Student: Which surface of CheY, the bacterial chemotaxis protein, does this nanobody cover?

Target: MPINKVLVVDDSPTELANIESIVSDAGCLVLTATNGQEALTKAKTEKPDLIFLDIVMPDQDGFSTCRELAGDTDTKNIPVVFVTSKNQKADRVWAQMQGAKGYITKPYSSNEIIDQIKSFQ

Starting nanobody: QVKLEESGGGLVQAGGSLRLSCAASERTVSKYNTAWFRQAPGAEREFVAVINGSGDSKYYADSVKGRFTISRDNAKVTVYLQMNNLKREDTAVYFCAVSKRDSGFVEEEFYKYWGQGTQVTVSS

The two are predicted to dock like this:
């Protein structure tokens, strides 16, 4: 399925702007969210084709957000790729169990983001 | 305030089995991660196993993988730790703990609610 609309989620304005720029330059329409609740709402209402999601966020973290997306019939088919500073083996195993389809650790290259987009097309 | 009650500890011979139970006072606990930690004499408390609220995600410390099984029964608001092929090194006080946050699921500082502990002693 072509990837045209991408939701990027990060509570850091700097991180959000960076990934937004990369995704926009790749030719996708970019939606942003700064927390898990906003991400859940936008995933339901805007129906993005792909979600890039940070794990460490205030209130509802990315693991919990990913699990809720996977459990909701409106959003369960949207691939979620983590983009995060958490890089332990336990974190990657846990991410896979929550339904994530990819895992990118910070710092990342623009090519890592672009390659993920291409992998779902 | 959430109360956690461990049971099932005791004295067992090496190679034997025990099943620990952690019963929670609040049904809302069934939404959160529940973990077992243990503390041997003179040692720091260490992670053993964790299960998420729905019970479909589990993670084990390398030292117990393949021997211990964590499970939950949300109707009873209880989490279990089945401990098989017990070794002397498993001798410890076992604590159950609950965390509302997923991101620190193996790190004890992310766990706010703790039981009193139950002693497991493995004899030769």
């Amino acid at each position: 399925m072509p990837i045209n609309k991408v939701l990027v989620v990060d509570d850091s304005p700097t991180e959000l702007a960076n990934i937004e720029s990369i995704v926009s330059d790749a030719g996708c329409l970019v939606l942003t969210a700064t927390n898990g609740q906003e991400a859940l709402t936008k995933a339901k209402t805007e129906k993005p084709d792909l979600i890039f999601l940070d794990i460490v966020m205030p209130d509802q973290d990315g693991f919990s957000t990913c699990r809720e997306l996977a459990g909701d019939t409106d959003t369960k088919n949207i691939p979620v790729v983590f983009v995060t500073s958490k890089n332990q083996k336990a974190d990657r195993v846990w991410a896979q169990m929550q339904g994530a389809k990819g895992y990118i650790t910070k710092p990342y290259s623009s090519n890592e983001i672009i390659d993920q987009i291409k992998s779902f097309q | 305030q959430v109360k956690l009650e461990e049971s099932g500890g005791g004295l067992v011979q090496a190679g034997g089995s025990l099943r620990l139970s952690c019963a929670a006072s609040e049904r809302t606990v069934s939404k959160y991660n529940t973990a077992w930690f243990r503390q041997a004499p003179g040692a720091e408390r260490e992670f053993v196993a964790v299960i998420n609220g729905s019970g479909d995600s589990k993670y084990y410390a390398d030292s117990v993988k393949g021997r211990f099984t964590i499970s939950r029964d949300n109707a009873k608001v209880t989490v279990y730790l089945q401990m098989n092929n017990l070794k002397r090194e498993d001798t410890a006080v076992y604590f159950c703990a609950v965390s509302k946050r997923d991101s620190g699921f193996v790190e004890e500082e992310f766990y706010k609610y703790w039981g009193q502990g139950t002693q497991v002693t493995v004899s030769s």

Tutor: It covers a helical face around the target's A90, V93 and W94, plus the neighbouring loop around M57 and D61. Numbering is sequential along each chain, without an antibody scheme. All structures and outcomes here are computed, not measured.

Student: Taking the best design so far as the reference, does the binder attach better after V50L?

Tutor: No, it is predicted to attach less well. The binder's V50, in CDR2, rests against the target's W94. With leucine there is no reliable pose, perhaps because the longer side chain crowds that ring.

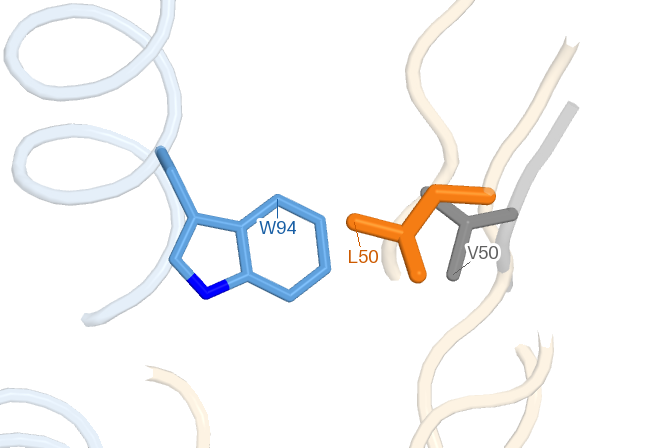
V50L beside the target's W94, with the old side chain gray, the new one orange and target residues blue. In every panel, a dashed line is a polar contact in that particular model; the text counts only contacts that most of the models share.

Student: If we make S103K, do we lose affinity?

Tutor: Yes, predicted affinity falls. The binder's S103, in CDR3, hydrogen-bonds to the target's D61. Lysine might seem a natural partner for aspartate, but the mutant's placement is uncertain, and there may be no room for it.

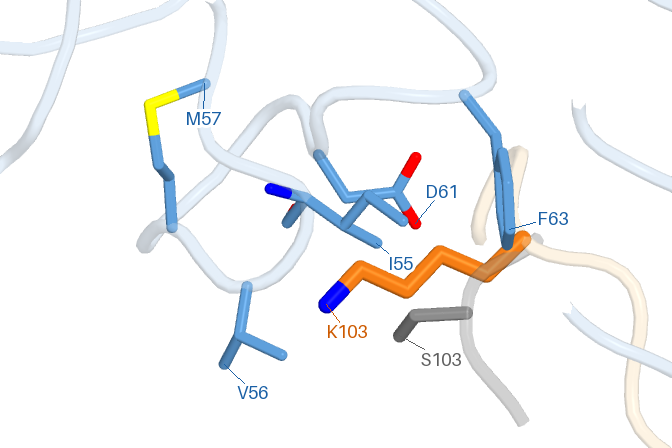
S103K laid onto the earlier design's pose, near the target's I55, V56, M57, D61 and F63.

Student: Imagine a mutant differing only by Y59F. How does its affinity compare?

Tutor: It is predicted to be lower. The binder's Y59, in CDR2, lies against the target's A90, V93 and W94. Removing just its hydroxyl leaves the pose in doubt, which those contacts don't explain.

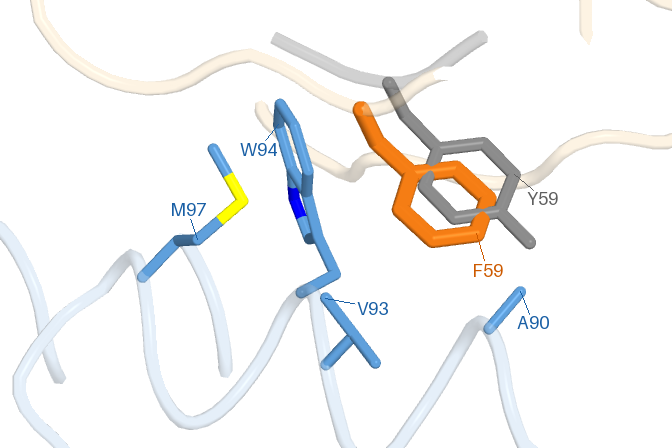
Y59F with the target's A90, V93, W94 and M97.

Student: How does F105P compare with the reference?

Tutor: It far outperforms it in the predictions and becomes the new reference. In CDR3, phenylalanine touches the target's A90 and W94, while proline keeps only W94. Since contact shrinks, the benefit may come from stiffening the loop or removing awkward bulk.

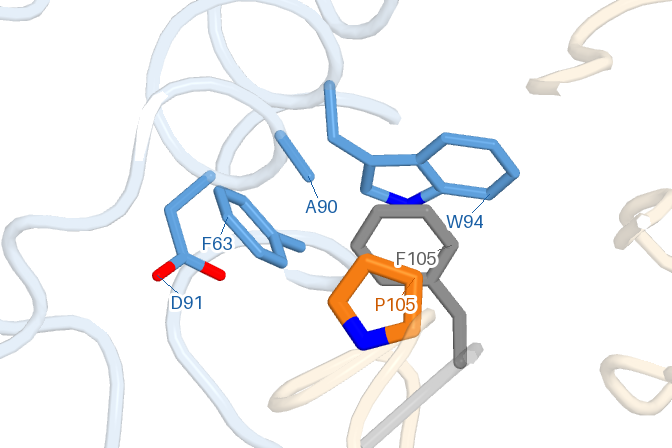
F105P among the target's F63, A90, D91 and W94.

Student: Where does S57N land?

Tutor: On par in predicted affinity, so serine stays. Asparagine keeps this CDR2 position against the target's W94 and M97 but drops the hydrogen bonds to R67 and Q98. The binder's S54 and D56 also lose their links to R67, at surprisingly little apparent cost.

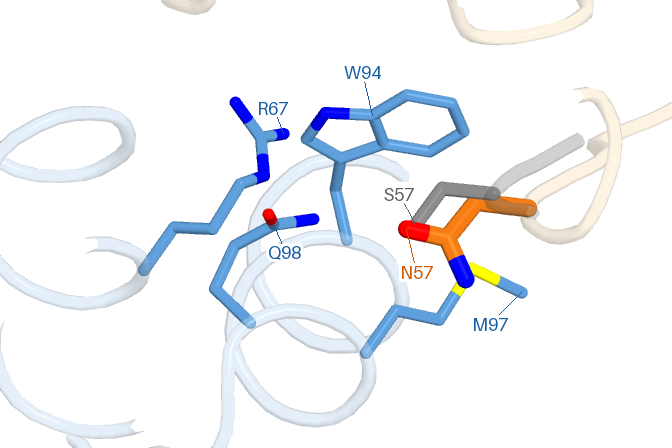
S57N with the target's R67, W94, M97 and Q98.

Student: What happens to affinity with V106L?

Tutor: Predicted affinity falls sharply. The binder's V106, in CDR3, sits against the target's A90, and the leucine mutant cannot be placed dependably. A close fit against alanine may leave no space for extra length.

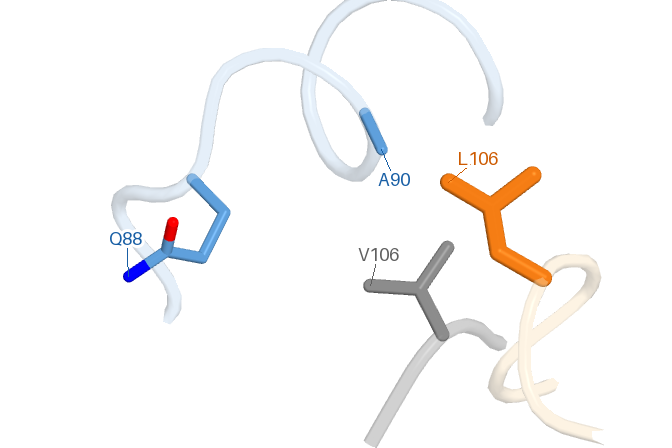
V106L beside the target's Q88 and A90.

Student: Does the binder attach better after R101N?

Tutor: Yes, far better by prediction, and this becomes the reference. Arginine at this CDR3 position hydrogen-bonds to the backbone of the target's M57; asparagine bonds to the backbone of both M57 and D59. The binder's S103 shifts from D61 toward the target's V56 and hydrogen-bonds through backbone to K86, while the binder's P105 reaches F63. The short amide seems to let the loop settle differently.

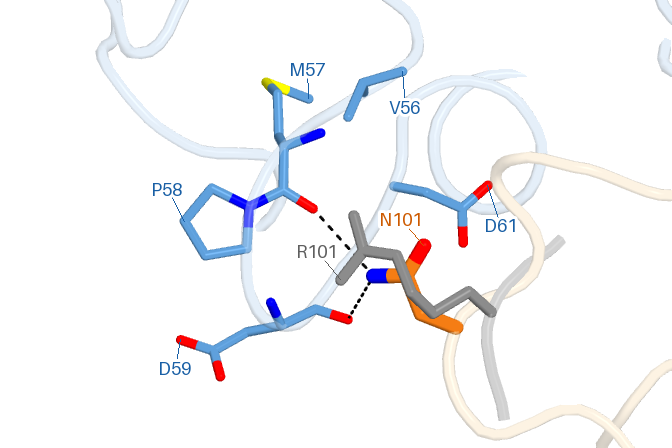
R101N along the target's V56, M57, P58, D59 and D61.

Student: If we make S57N in this reference, do we lose affinity?

Tutor: Yes, this time predicted affinity falls, so serine stays. Both residues touch the target's W94 and M97 and hydrogen-bond to Q98, so the contacts offer no explanation. A swap that is neutral in one background can be costly in another.

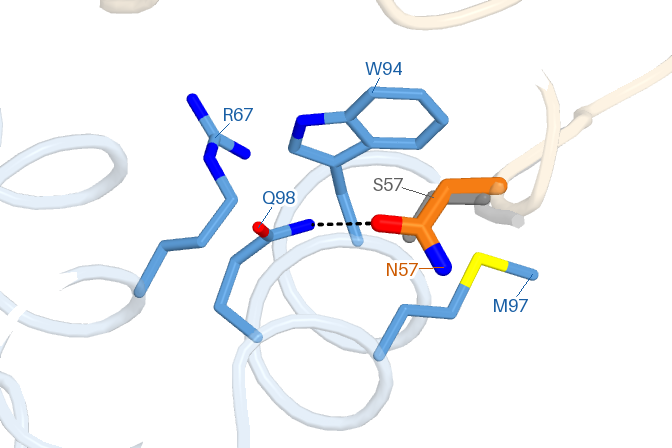
S57N with the target's R67, W94, M97 and Q98.

Student: Imagine changing only E107Y. How does affinity compare?

Tutor: It is expected to be lower. The binder's E107, in CDR3, forms a salt bridge with the target's K86 and a hydrogen bond to Q88, though it sits near the like-charged D91. Tyrosine touches these residues and hydrogen-bonds to D91, but the salt bridge goes, as does the bond from the binder's S103 to K86. Those losses probably outweigh the relief from repulsion.

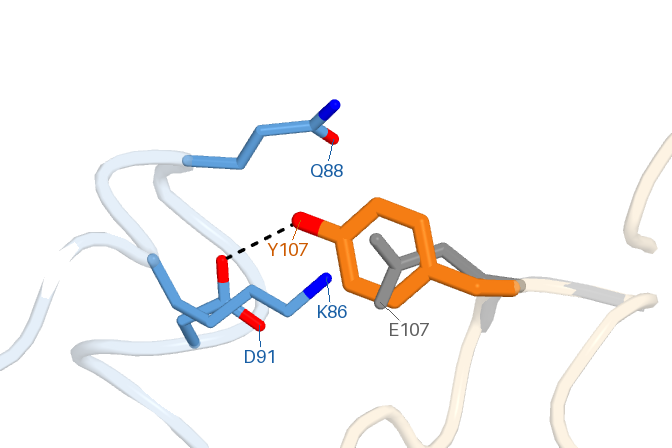
E107Y with the target's K86, Q88 and D91.

Student: How does Y59W compare with the reference?

Tutor: It falls far short in predicted affinity. Tryptophan meets the same target residues, A90, V93 and W94, and CDR3 even gains contact with the target's D61 and F63. The contacts don't account for the drop; the larger ring may simply fit poorly.

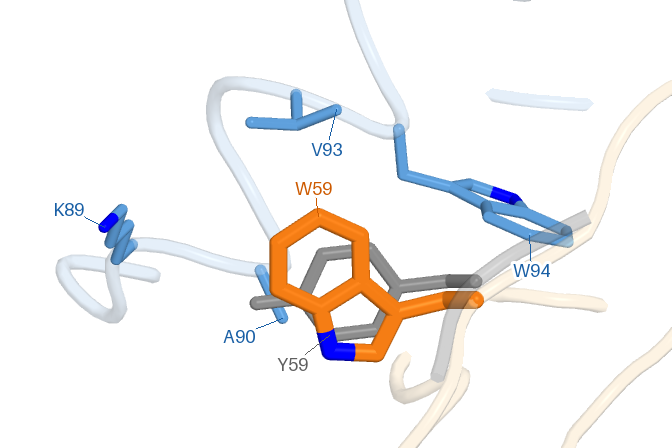
Y59W with the target's K89, A90, V93 and W94.

Student: Where does N101V land?

Tutor: Far below the reference, as predicted affinity goes. Valine's side chain cannot hydrogen-bond to the target's M57 and D59 backbone, and it only grazes D61. The binder's S103 returns to D61, and its P105 leaves F63. This supports the idea that asparagine anchors the loop, and that shortness alone is insufficient.

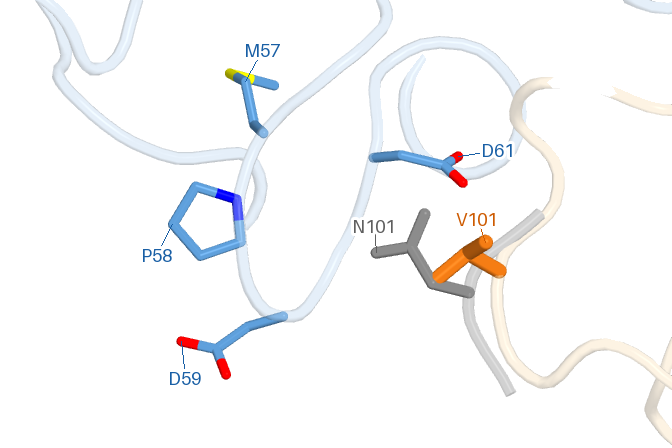
N101V near the target's M57, P58, D59 and D61.

Student: What happens to affinity with P105R?

Tutor: Modelled affinity falls steeply. Proline nestles against the target's F63 and W94, whereas arginine yields no trustworthy pose. As phenylalanine also trails proline, this spot seems to prefer a compact, rigid residue.

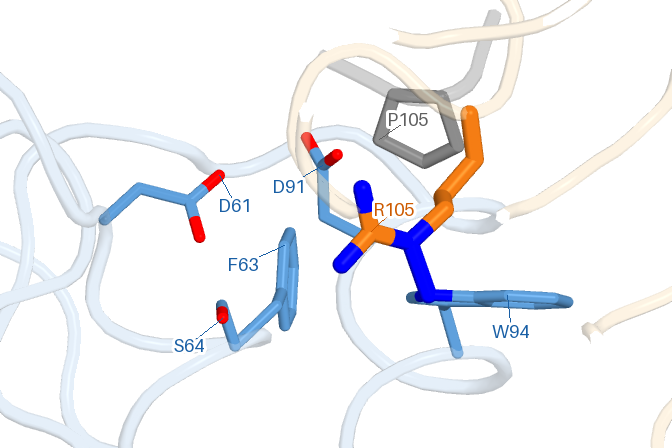
P105R among the target's D61, F63, S64, D91 and W94.

Student: Does the binder attach better after N33L?

Tutor: No, it is predicted to attach far less well. The binder's N33, in CDR1, just brushes the target's W94, and leucine presses against it more fully. Some contacts appear elsewhere, but the binder's N101 loses its bond to M57, and its D102 loses the backbone bond to D61. The added contact may displace CDR3.

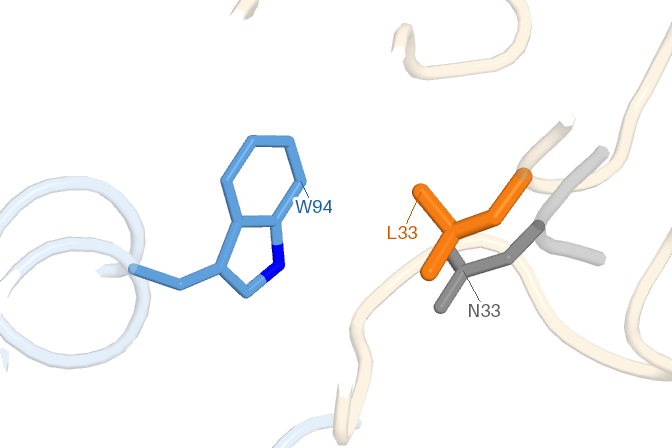
N33L beside the target's W94.

Student: If we make Y59Q, do we lose affinity?

Tutor: Yes, predicted affinity drops heavily, and the pose becomes uncertain. Glutamine is polar but lacks the flat ring that tyrosine lays against the target's A90, V93 and W94. Taken with phenylalanine and tryptophan, this suggests that ring, size and hydroxyl all matter.

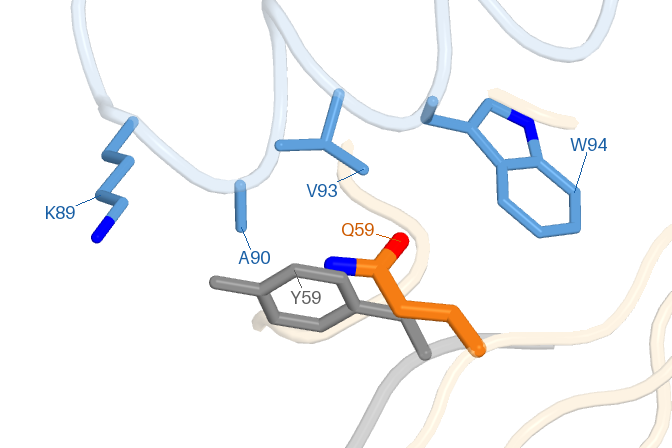
Y59Q with the target's K89, A90, V93 and W94.

Student: Imagine changing only S103A. How does affinity compare?

Tutor: It is predicted to be higher, so alanine is carried forward. It keeps serine's contact with the target's V56 and the backbone bond to K86, and adds contact with I55. A small nonpolar group plausibly suits these hydrophobic neighbours.

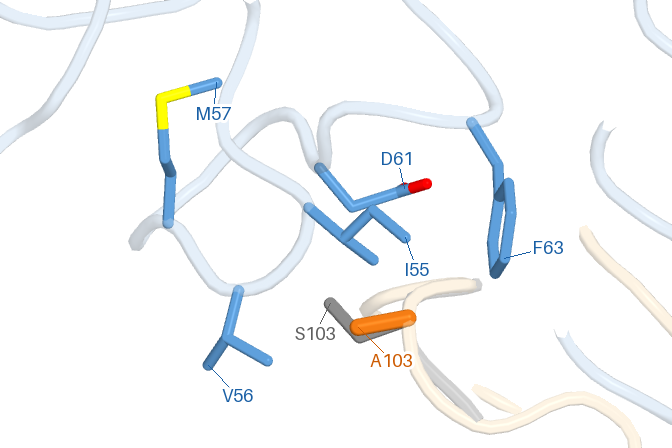
S103A near the target's I55, V56, M57, D61 and F63.

Student: Which design is best overall?

Tutor: The one carrying R101N/S103A/F105P, all in CDR3. It has a confidently modelled interface and is predicted to bind far better than the start.

Final nanobody: QVKLEESGGGLVQAGGSLRLSCAASERTVSKYNTAWFRQAPGAEREFVAVINGSGDSKYYADSVKGRFTISRDNAKVTVYLQMNNLKREDTAVYFCAVSKNDAGPVEEEFYKYWGQGTQVTVSS

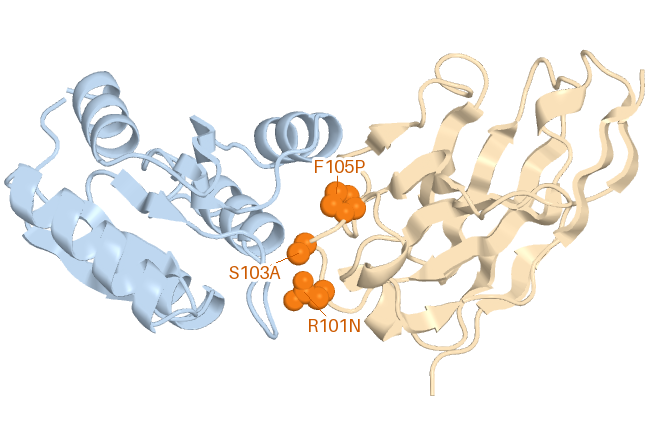
The final complex, with the target pale blue, the binder pale orange and side chains that differ from the start as orange spheres.

Student: So what does this target want from a binder?

Tutor: The predictions favor a close fit around the target's W94, A90 and V93, supplied by the binder's V50, Y59, compact P105 and V106, with S57 alongside. In CDR3 they also favor a short amide at 101 for the target's M57 and D59 backbone, a small nonpolar residue at 103 against I55 and V56, and an acid at 107 facing K86. They disfavor leucine at binder positions 33, 50 and 106, long basic side chains at 101, 103 and 105, and even conservative replacement of Y59. Extra contact alone is a poor guide on this surface.